# Mutating a minibinder against DarP

The target was the dual-action ribosomal maturation protein DarP from Betaproteobacteria.

Target sequence: MTTADNDTDLPLSKTRRKQAMAELQSLGEELAGLSADRLKKIDLPESLADALRQVQRMTRTDEARRRQMQYIGRLMRDIDPAPIREVLAAARGDSAVETARMHRLERLREAILADERALGEIASEFPGADLQHLRALRRAALKEQATGKPPRSYRALFRALRELAGENASETADTDSDAPDDDADEHSA

Starting binder sequence: SFERLAAREIERLRREGVDLSEAYEAYRVLRARSAGLGGPTDEDLLSLFEAAVRDPAAVDPFFA

Predicted starting complex, target first:
């Protein structure tokens, strides 16, 4: 039998309650960081959903935001956190995948700019790639960098790579390109 | 390195009793992809691995 001599006689329920409240506060802060569309996909009580939408319209330094987050923490005591933890874990996973994908596309762009031979690997990785278009964007982006012009083609190269990755997580897979109309083919006579 | 970090995560999950069959597949695919052009950083790889352990299908967009 061990006496509690080494931990100043703290009640176990007090320590567990403090830890549980800290976890609920952290959970609330994660929920507040989700997009409004993702929040709608969670089946939250109406009061909690309204409080979260309110906090998302506030700046981080707003004192009202801090008070609202404390209120959210109290509301979360009255609900089962397990479904929320599952949705947050899925959202965190989706966000991590999206971030890693964006970082990879940025690195692919830099590789293409550094060495035209990288386009061969792009063709292998993305069979639908229009290599002539990518090569034209590469050349234009390098010219922009050399002449200090706005990085229009540099950004277009990223968008082209993103379209090759082909990820529309939404319903219909239409090839809706967000790129502006083709301005890389323009020639003044 | 990713391999060292991933090995520690796998060991932790094994101790928790998690079935790692699909996580091992995700690990193999992530590692193969990490050698390619524009491969992910170790931080990105770890984040992708953790997502795949929870739901292997969640990383499909990265490999598409």
């Amino acid at each position: 039998m061990t006496t509690a001599d080494n931990d100043t006689d703290l009640p176990l329920s007090k320590t567990r309650r403090k830890q549980a409240m800290a976890e609920l506060q952290s959970l609330g802060e994660e929920l507040a960081g989700l997009s409004a569309d993702r929040l709608k996909k969670i089946d939250l009580p109406e009061s909690l959903a309204d409080a979260l939408r309110q906090v998302q319209r506030m700046t981080r330094t707003d004192e009202a935001r801090r008070r609202q987050m404390q209120y959210i923490g109290r509301l979360m005591r009255d609900i089962d956190p397990a479904p929320i933890r599952e949705v947050l874990a899925a959202a965190r996973g989706d966000s991590a995948v999206e971030t890693a994908r964006m970082h990879r596309l940025e690195r692919l762009r830099e590789a293409i700019l550094a060495d035209e031979r990288a386009l061969g690997e792009i063709a292998s990785e993305f069979p639908g790639a229009d290599l002539q278009h990518l090569r034209a964007l590469r050349r234009a982006a390098l010219k922009e960098q050399a002449t200090g012009k706005p990085p229009r083609s540099y950004r277009a190269l990223f968008r082209a790579l993103r379209e090759l990755a082909g990820e529309n997580a939404s319903e219909t897979a239409d090839t809706d390109s967000d790129a502006p109309d083709d301005d890389a083919d323009e020639h003044s006579a | 390195s990713f391999e060292r970090l991933a090995a520690r995560e796998i060991e932790r999950l094994r101790r928790e009793g998690v079935d790692l069959s699909e996580a091992y597949e995700a690990y193999r695919v992530l590692r193969a992809r990490s050698a390619g052009l524009g491969g992910p950083t170790d931080e990105d790889l770890l984040s992708l691995f953790e997502a795949a352990v929870r739901d292997p299908a969640a990383v499909d967009p990265f490999f598409a």

Every structure and binding outcome here was predicted by computation, and none was measured.

## A51->E

Checked in silico, A51->E looked like a major downgrade. A51, in the binder's third helix, had rested against target G93, and with glutamate there the binder could not be placed reliably. Glycine lets a neighboring surface approach closely, so there was probably too little room for a longer, charged side chain. The starting sequence remained the working design.

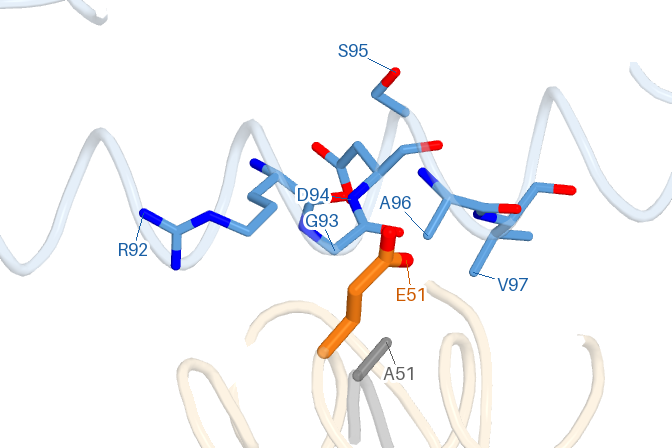
A51->E overlaid on the earlier pose near target G93, D94 and V97, with the old side chain gray, the new one orange and target residues blue. In every panel, a dashed line is a polar contact in that particular model; the text follows the consensus of the predictions, so the two can differ.

## T41->E and P61->Y

Computed binding for T41->E with P61->Y was much weaker. The binder's loop residue T41 had only grazed target R107, while P61, in helix 4, had brushed target V97 and R101. No convincing complex emerged, which such light contacts hardly explain. Trading proline's rigid ring for a bulky tyrosine may have disturbed helix 4, but the two mutations were not separated.

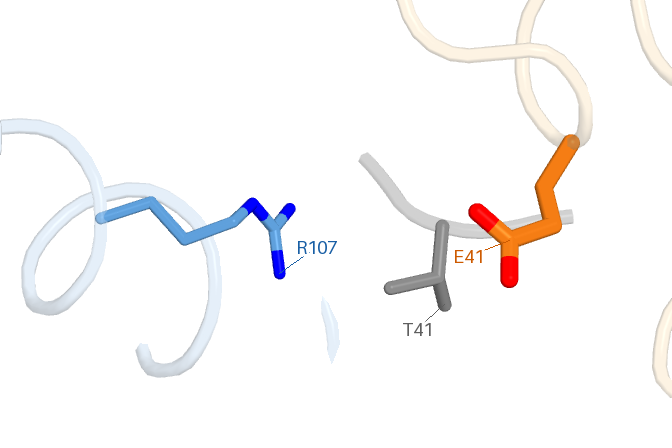
T41->E overlaid on the earlier pose beside target R107.

## R33->S and F62->M

For the variant carrying R33->S and F62->M, the predicted verdict was a badly impaired binder. R33, in binder helix 2, had formed a salt bridge with target E125, though it also lay near the like charge of target R104. F62, in helix 4, had nestled against target A100, R101 and R104. Serine lacks arginine's charge and methionine lacks phenylalanine's flat ring, so either could explain why no clear binding arrangement remained.

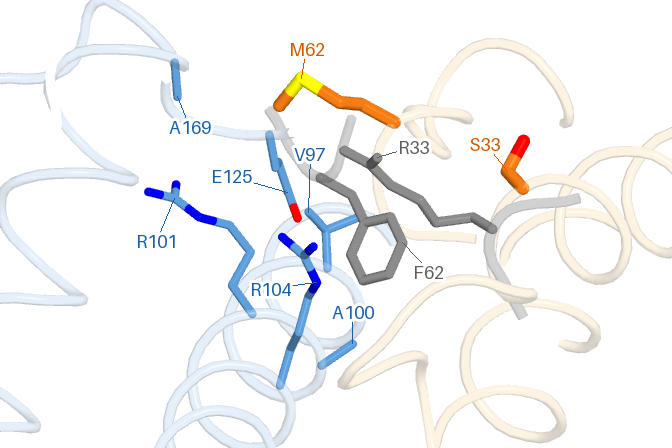
R33->S and F62->M with target A100, R101, R104 and E125.

## R33->V and S47->A

Introducing R33->V and S47->A lowered the binder's predicted affinity and left its position uncertain. Valine could not continue the salt bridge from R33 to target E125. In helix 3, S47 had made only glancing contact with target A96, and alanine removed its hydroxyl. The lost charge was a plausible cause, though it was not tested alone.

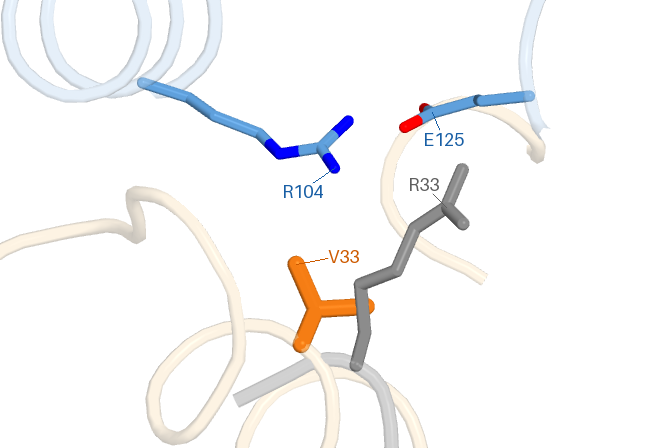
R33->V with target R104 and E125.

## R54->L and F62->N

R54->L with F62->N seemed to hurt modelled binding severely. R54, in binder helix 3, had leaned on target A89, and F62 had covered target A100, R101 and R104. The variant gave no trustworthy complex. A small polar asparagine is probably a poor substitute for a ring lying against alanine and the hydrocarbon stems of arginines, although the leucine may have contributed.

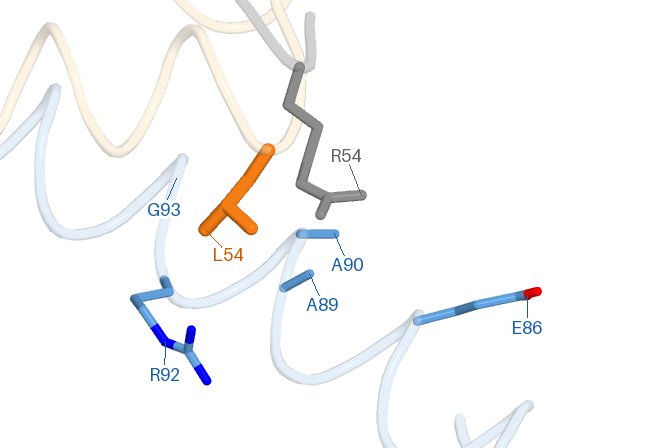
R54->L with target E86, A89 and A90.

## P40->Q and L48->H

In silico, P40->Q with L48->H looked like a steep step down. P40, in the binder's loop, had skimmed target R107, while L48 in helix 3 had pressed against target V97 and A100. Those nonpolar residues offer histidine no side-chain hydrogen bonds, which may be why the binder no longer docked convincingly. Losing the proline could also have loosened the loop.

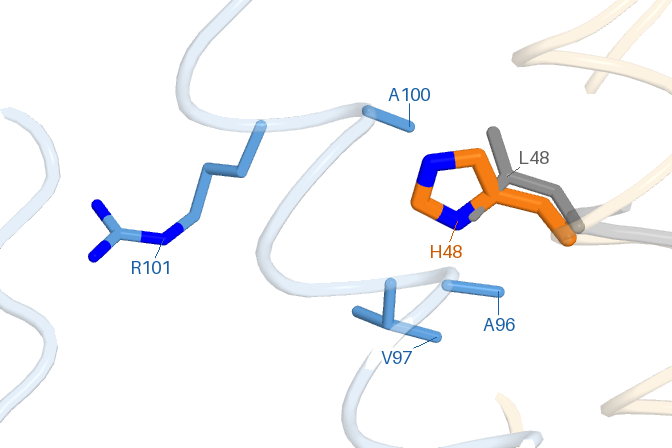
L48->H overlaid on the earlier pose near target V97 and A100.

## L48->P and F62->D

The calculation for L48->P with F62->D gave far weaker binding. Together, the binder's L48 and F62 had covered target V97, A100, R101 and R104, and no dependable interface survived their replacement. Either mutation could have sufficed: proline tends to break a helix, and aspartate is costly to shield from water, even with arginines nearby.

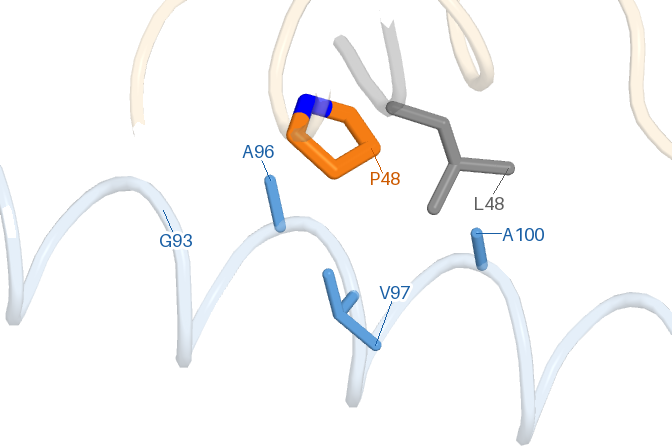
L48->P overlaid on the earlier pose near target A96, V97 and A100.

## P61->Y and F62->L

The predicted verdict on P61->Y with F62->L was a greatly impaired binder. These neighbors in helix 4 had faced the target helix carrying V97, A100, R101 and R104, with F62 making the firmer contact. After the change, the binder's placement was unresolved. Keeping position 62 hydrophobic was therefore not enough in this pair, although the tyrosine may have been responsible.

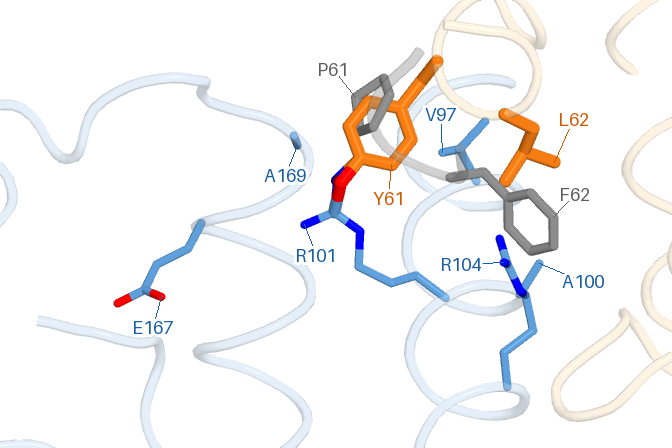
P61->Y and F62->L with target V97, A100, R101 and R104.

## G38->R and S47->V

Introducing G38->R and S47->V raised the predicted affinity. G38, in the binder's loop, had only brushed target R104, R107 and L108. Arginine there lay against target L108, formed a salt bridge with target E121 and made a backbone hydrogen bond to target R104. In helix 3, V47 settled against target A96 and V97, a nonpolar patch that serine had hardly reached.

Elsewhere, binder R54 gained contact with target A90, while D44 lost its hydrogen bond and packing with target H103, and L48 lost target A100. Both new side chains appeared to fill underused space, so neither could take sole credit. The pair was carried into the working design.

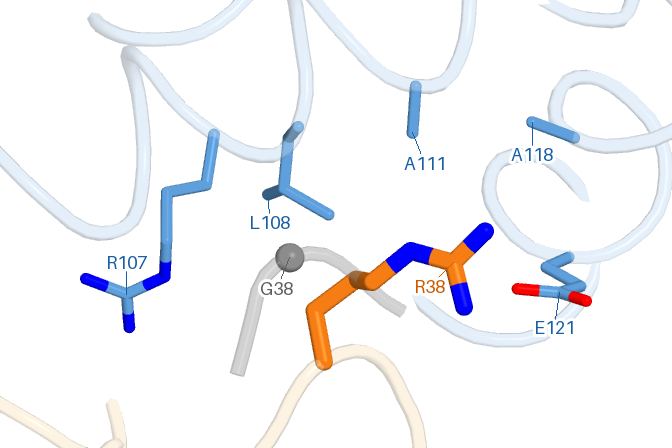
G38->R with target R107, L108 and E121.

## L37->V and V59->L

Checked computationally, L37->V with V59->L looked like a large downgrade. The binder's loop residue L37 had touched target L108, E121, I122 and E125, with a backbone hydrogen bond to target R104. V59, in helix 4, had scarcely met target V97. No reliable complex was found, perhaps because the shorter valine could not span leucine's patch, or because extra bulk at position 59 upset the binder's own packing.

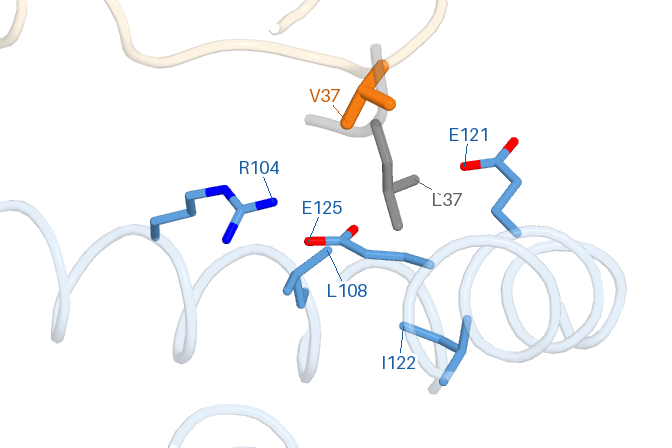
L37->V overlaid on the earlier pose near target L108, E121, I122 and E125.

## P61->R

Computed binding for P61->R alone was much weaker. In the working design, P61 had made a backbone hydrogen bond to target R101, but the variant had no well-defined position on the target. Proline may have held this part of helix 4 in shape, which would also fit the earlier tyrosine variants. Arginine could additionally have been repelled by target R101.

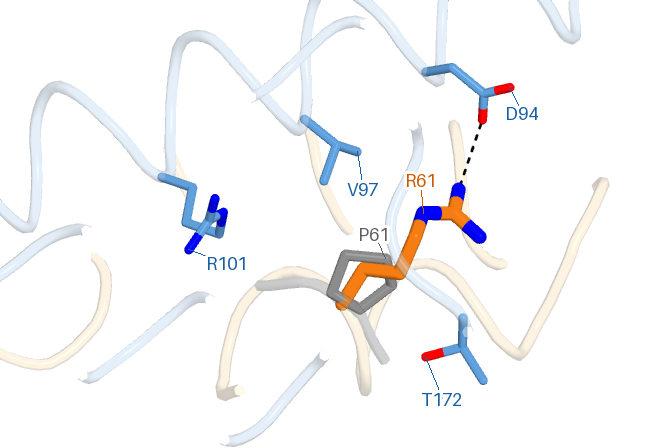
P61->R with target D94, V97 and R101.

## R38->K and A58->D

For R38->K with A58->D, the modelled verdict was a heavily impaired binder. R38 had engaged target R104, L108 and E121, while A58 in helix 4 had sat at the edge of contact with target D94 and V97. The variant yielded no credible bound structure. Lysine kept the positive charge with a shorter reach, and aspartate brought a negative charge near target D94. Repulsion there was a reasonable but unproven explanation.

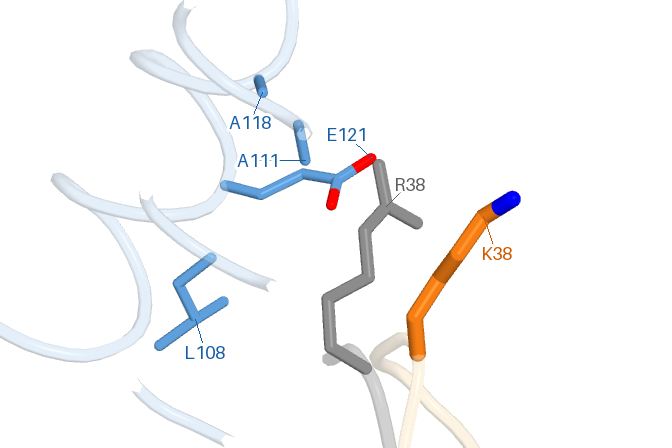
R38->K overlaid on the earlier pose near target L108 and E121.

## R38->Q

Introducing R38->Q left the predicted affinity about the same. Glutamine gave up the salt bridge with target E121, but kept the backbone hydrogen bond to target R104 and lay against target R107, L108 and A111. A positive charge thus appeared dispensable at this loop position, perhaps because the added packing compensated. The working design kept R38.

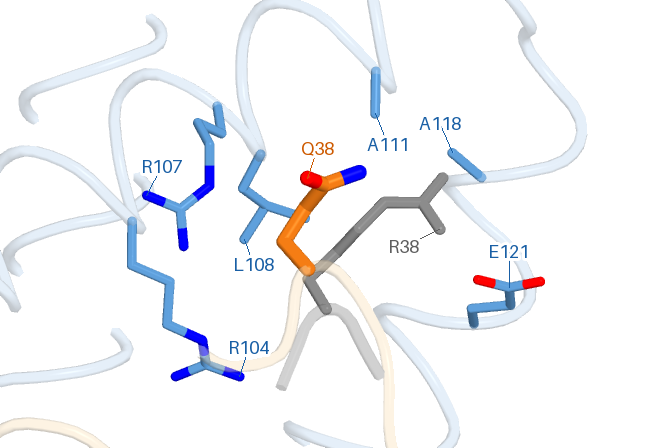
R38->Q with target R104, R107, L108, A111 and E121.

## D44->Y and F62->D

D44->Y with F62->D seemed to do great harm to predicted binding. D44, in binder helix 3, had formed a salt bridge with target R107, which neutral tyrosine could not reproduce. Aspartate at position 62 again removed the ring lying against target A100, R101 and R104. With both changed, the binder could not be positioned with confidence, and each mutation's share was unknown.

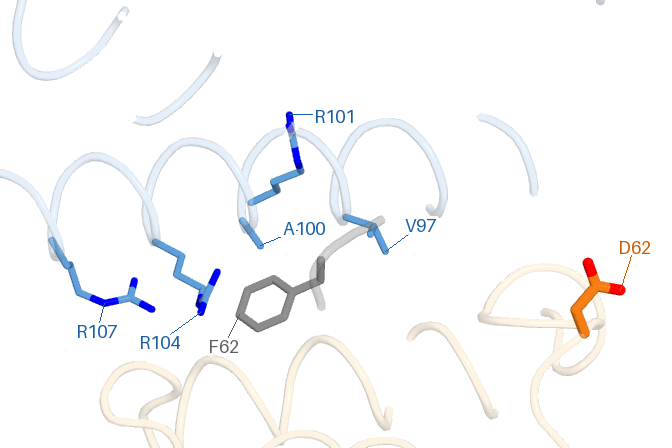
F62->D overlaid on the earlier pose near target A100, R101 and R104.

## D44->N and V47->A

The in silico check of D44->N with V47->A showed a sharp downgrade. Both were modest changes to helix 3, yet no dependable complex remained. Asparagine kept aspartate's size but lacked the charge that had paired with target R107. Alanine trimmed the side chain that had reached target A96 and V97. At least one of these interactions probably mattered a great deal.

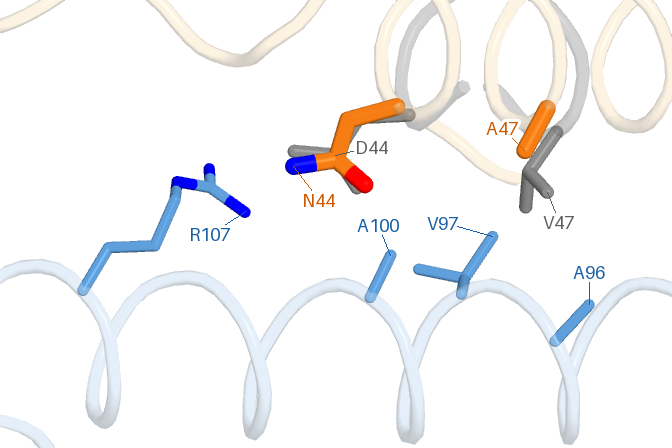
D44->N and V47->A overlaid on the earlier pose near target A96, V97 and R107.

## A6->S and P40->I

Computed binding for A6->S with P40->I was tighter. Position 6, in binder helix 1, had no consistent contact with the target before or after. In the loop, P40 had merely grazed target R107, whereas I40 rested against target R104, plausibly along its hydrocarbon stem.

Nearby contacts shifted too: binder R38 gained target I122 and lost target L108, and binder L37 lost target L108 and E121. Isoleucine was the likelier contributor given its location, but it was not tested alone. Both mutations joined the working design.

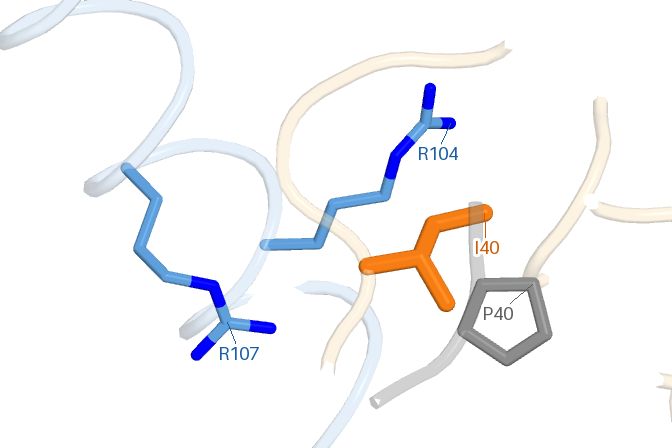
P40->I with target R104 and R107.

## I40->D and L48->F

The predicted verdict on I40->D with L48->F was a severely impaired binder. I40 had rested on target R104 and L48 on target V97, and the variant had no convincing fit. Aspartate might have paired with a nearby target arginine, but it gave up nonpolar surface. Phenylalanine, though hydrophobic, may have been too bulky for leucine's place in helix 3.

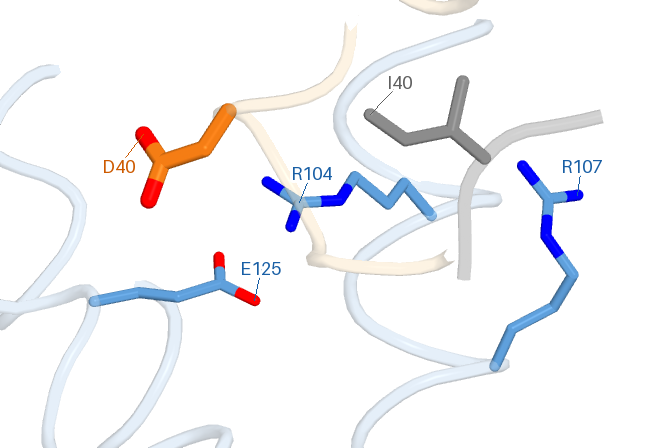
I40->D overlaid on the earlier pose near target R104, R107 and E125.

## A58->S

A58->S seemed to help predicted binding. Like alanine before it, this helix 4 serine only brushed target D94 and V97, so its own contacts did not explain the gain. The differences lay elsewhere, in renewed packing of binder R38 against target L108, V47 against target V97 and R54 against target A90. A subtle shift in how the binder sat may have been responsible. The mutation was kept.

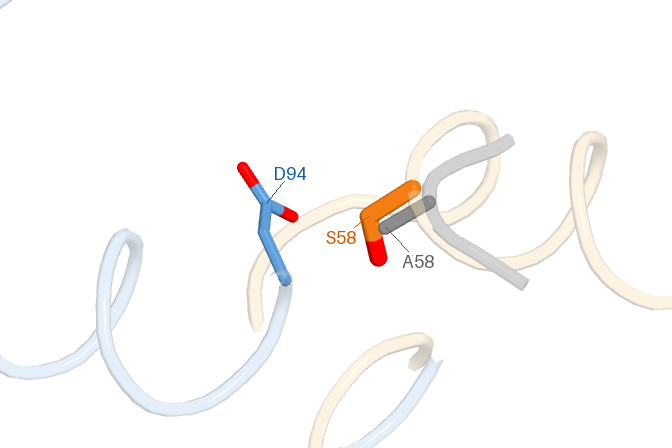
A58->S beside target D94.

## What DarP wants from a binder

The best design overall carried A6->S, G38->R, P40->I, S47->V and A58->S. It was predicted to bind far better than the start, with a confidently modelled interface.

Final binder sequence: SFERLSAREIERLRREGVDLSEAYEAYRVLRARSAGLRGITDEDLLVLFEAAVRDPASVDPFFA

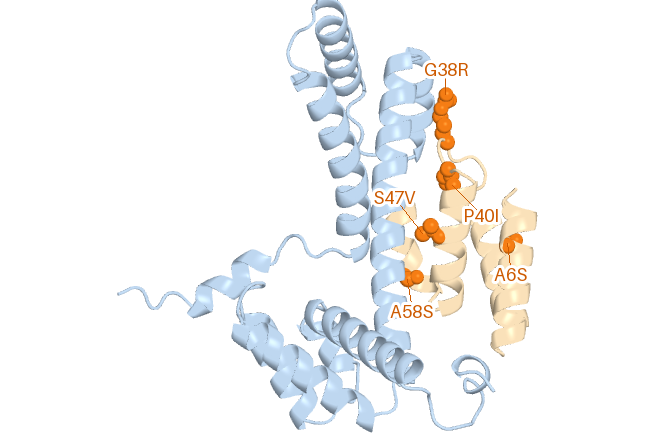
The final complex, with the target pale blue, the binder pale orange and side chains that differ from the start as orange spheres.

The predictions favored a fitted nonpolar face along the target helix running from A96 to L108. Binder V47 covered target A96 and V97, L48 joined it on target V97, and F62 lay across target A100, R101 and R104. Medium aliphatic side chains at 47 and 48 and an aromatic ring at 62 looked the safest choices, although these positions were only ever changed alongside another. At the edges, binder R54 leaned on target A89 and A90, and A64 on target A165.

In the binder's loop, the predictions favored side chains large enough to pack: L37 against target E125, arginine or glutamine at 38 against target L108, and I40 against target R104. Backbone hydrogen bonds tied binder R38, G39 and P61 to target R104, R107 and R101, respectively. Target R107 also met binder T41 and paired with the negative charge of binder D44, whereas the salt bridge to target E121 appeared replaceable.

The clearest things to avoid, each predicted to be very damaging alone, were glutamate in place of the small A51 and arginine in place of the rigid P61. Paired mutations also argued, less directly, against shortening L37, neutralizing D44, replacing L48 or F62, and putting aspartate at binder position 40 or 58. Although this target surface is rich in arginine, no variant that added an acidic residue improved predicted binding.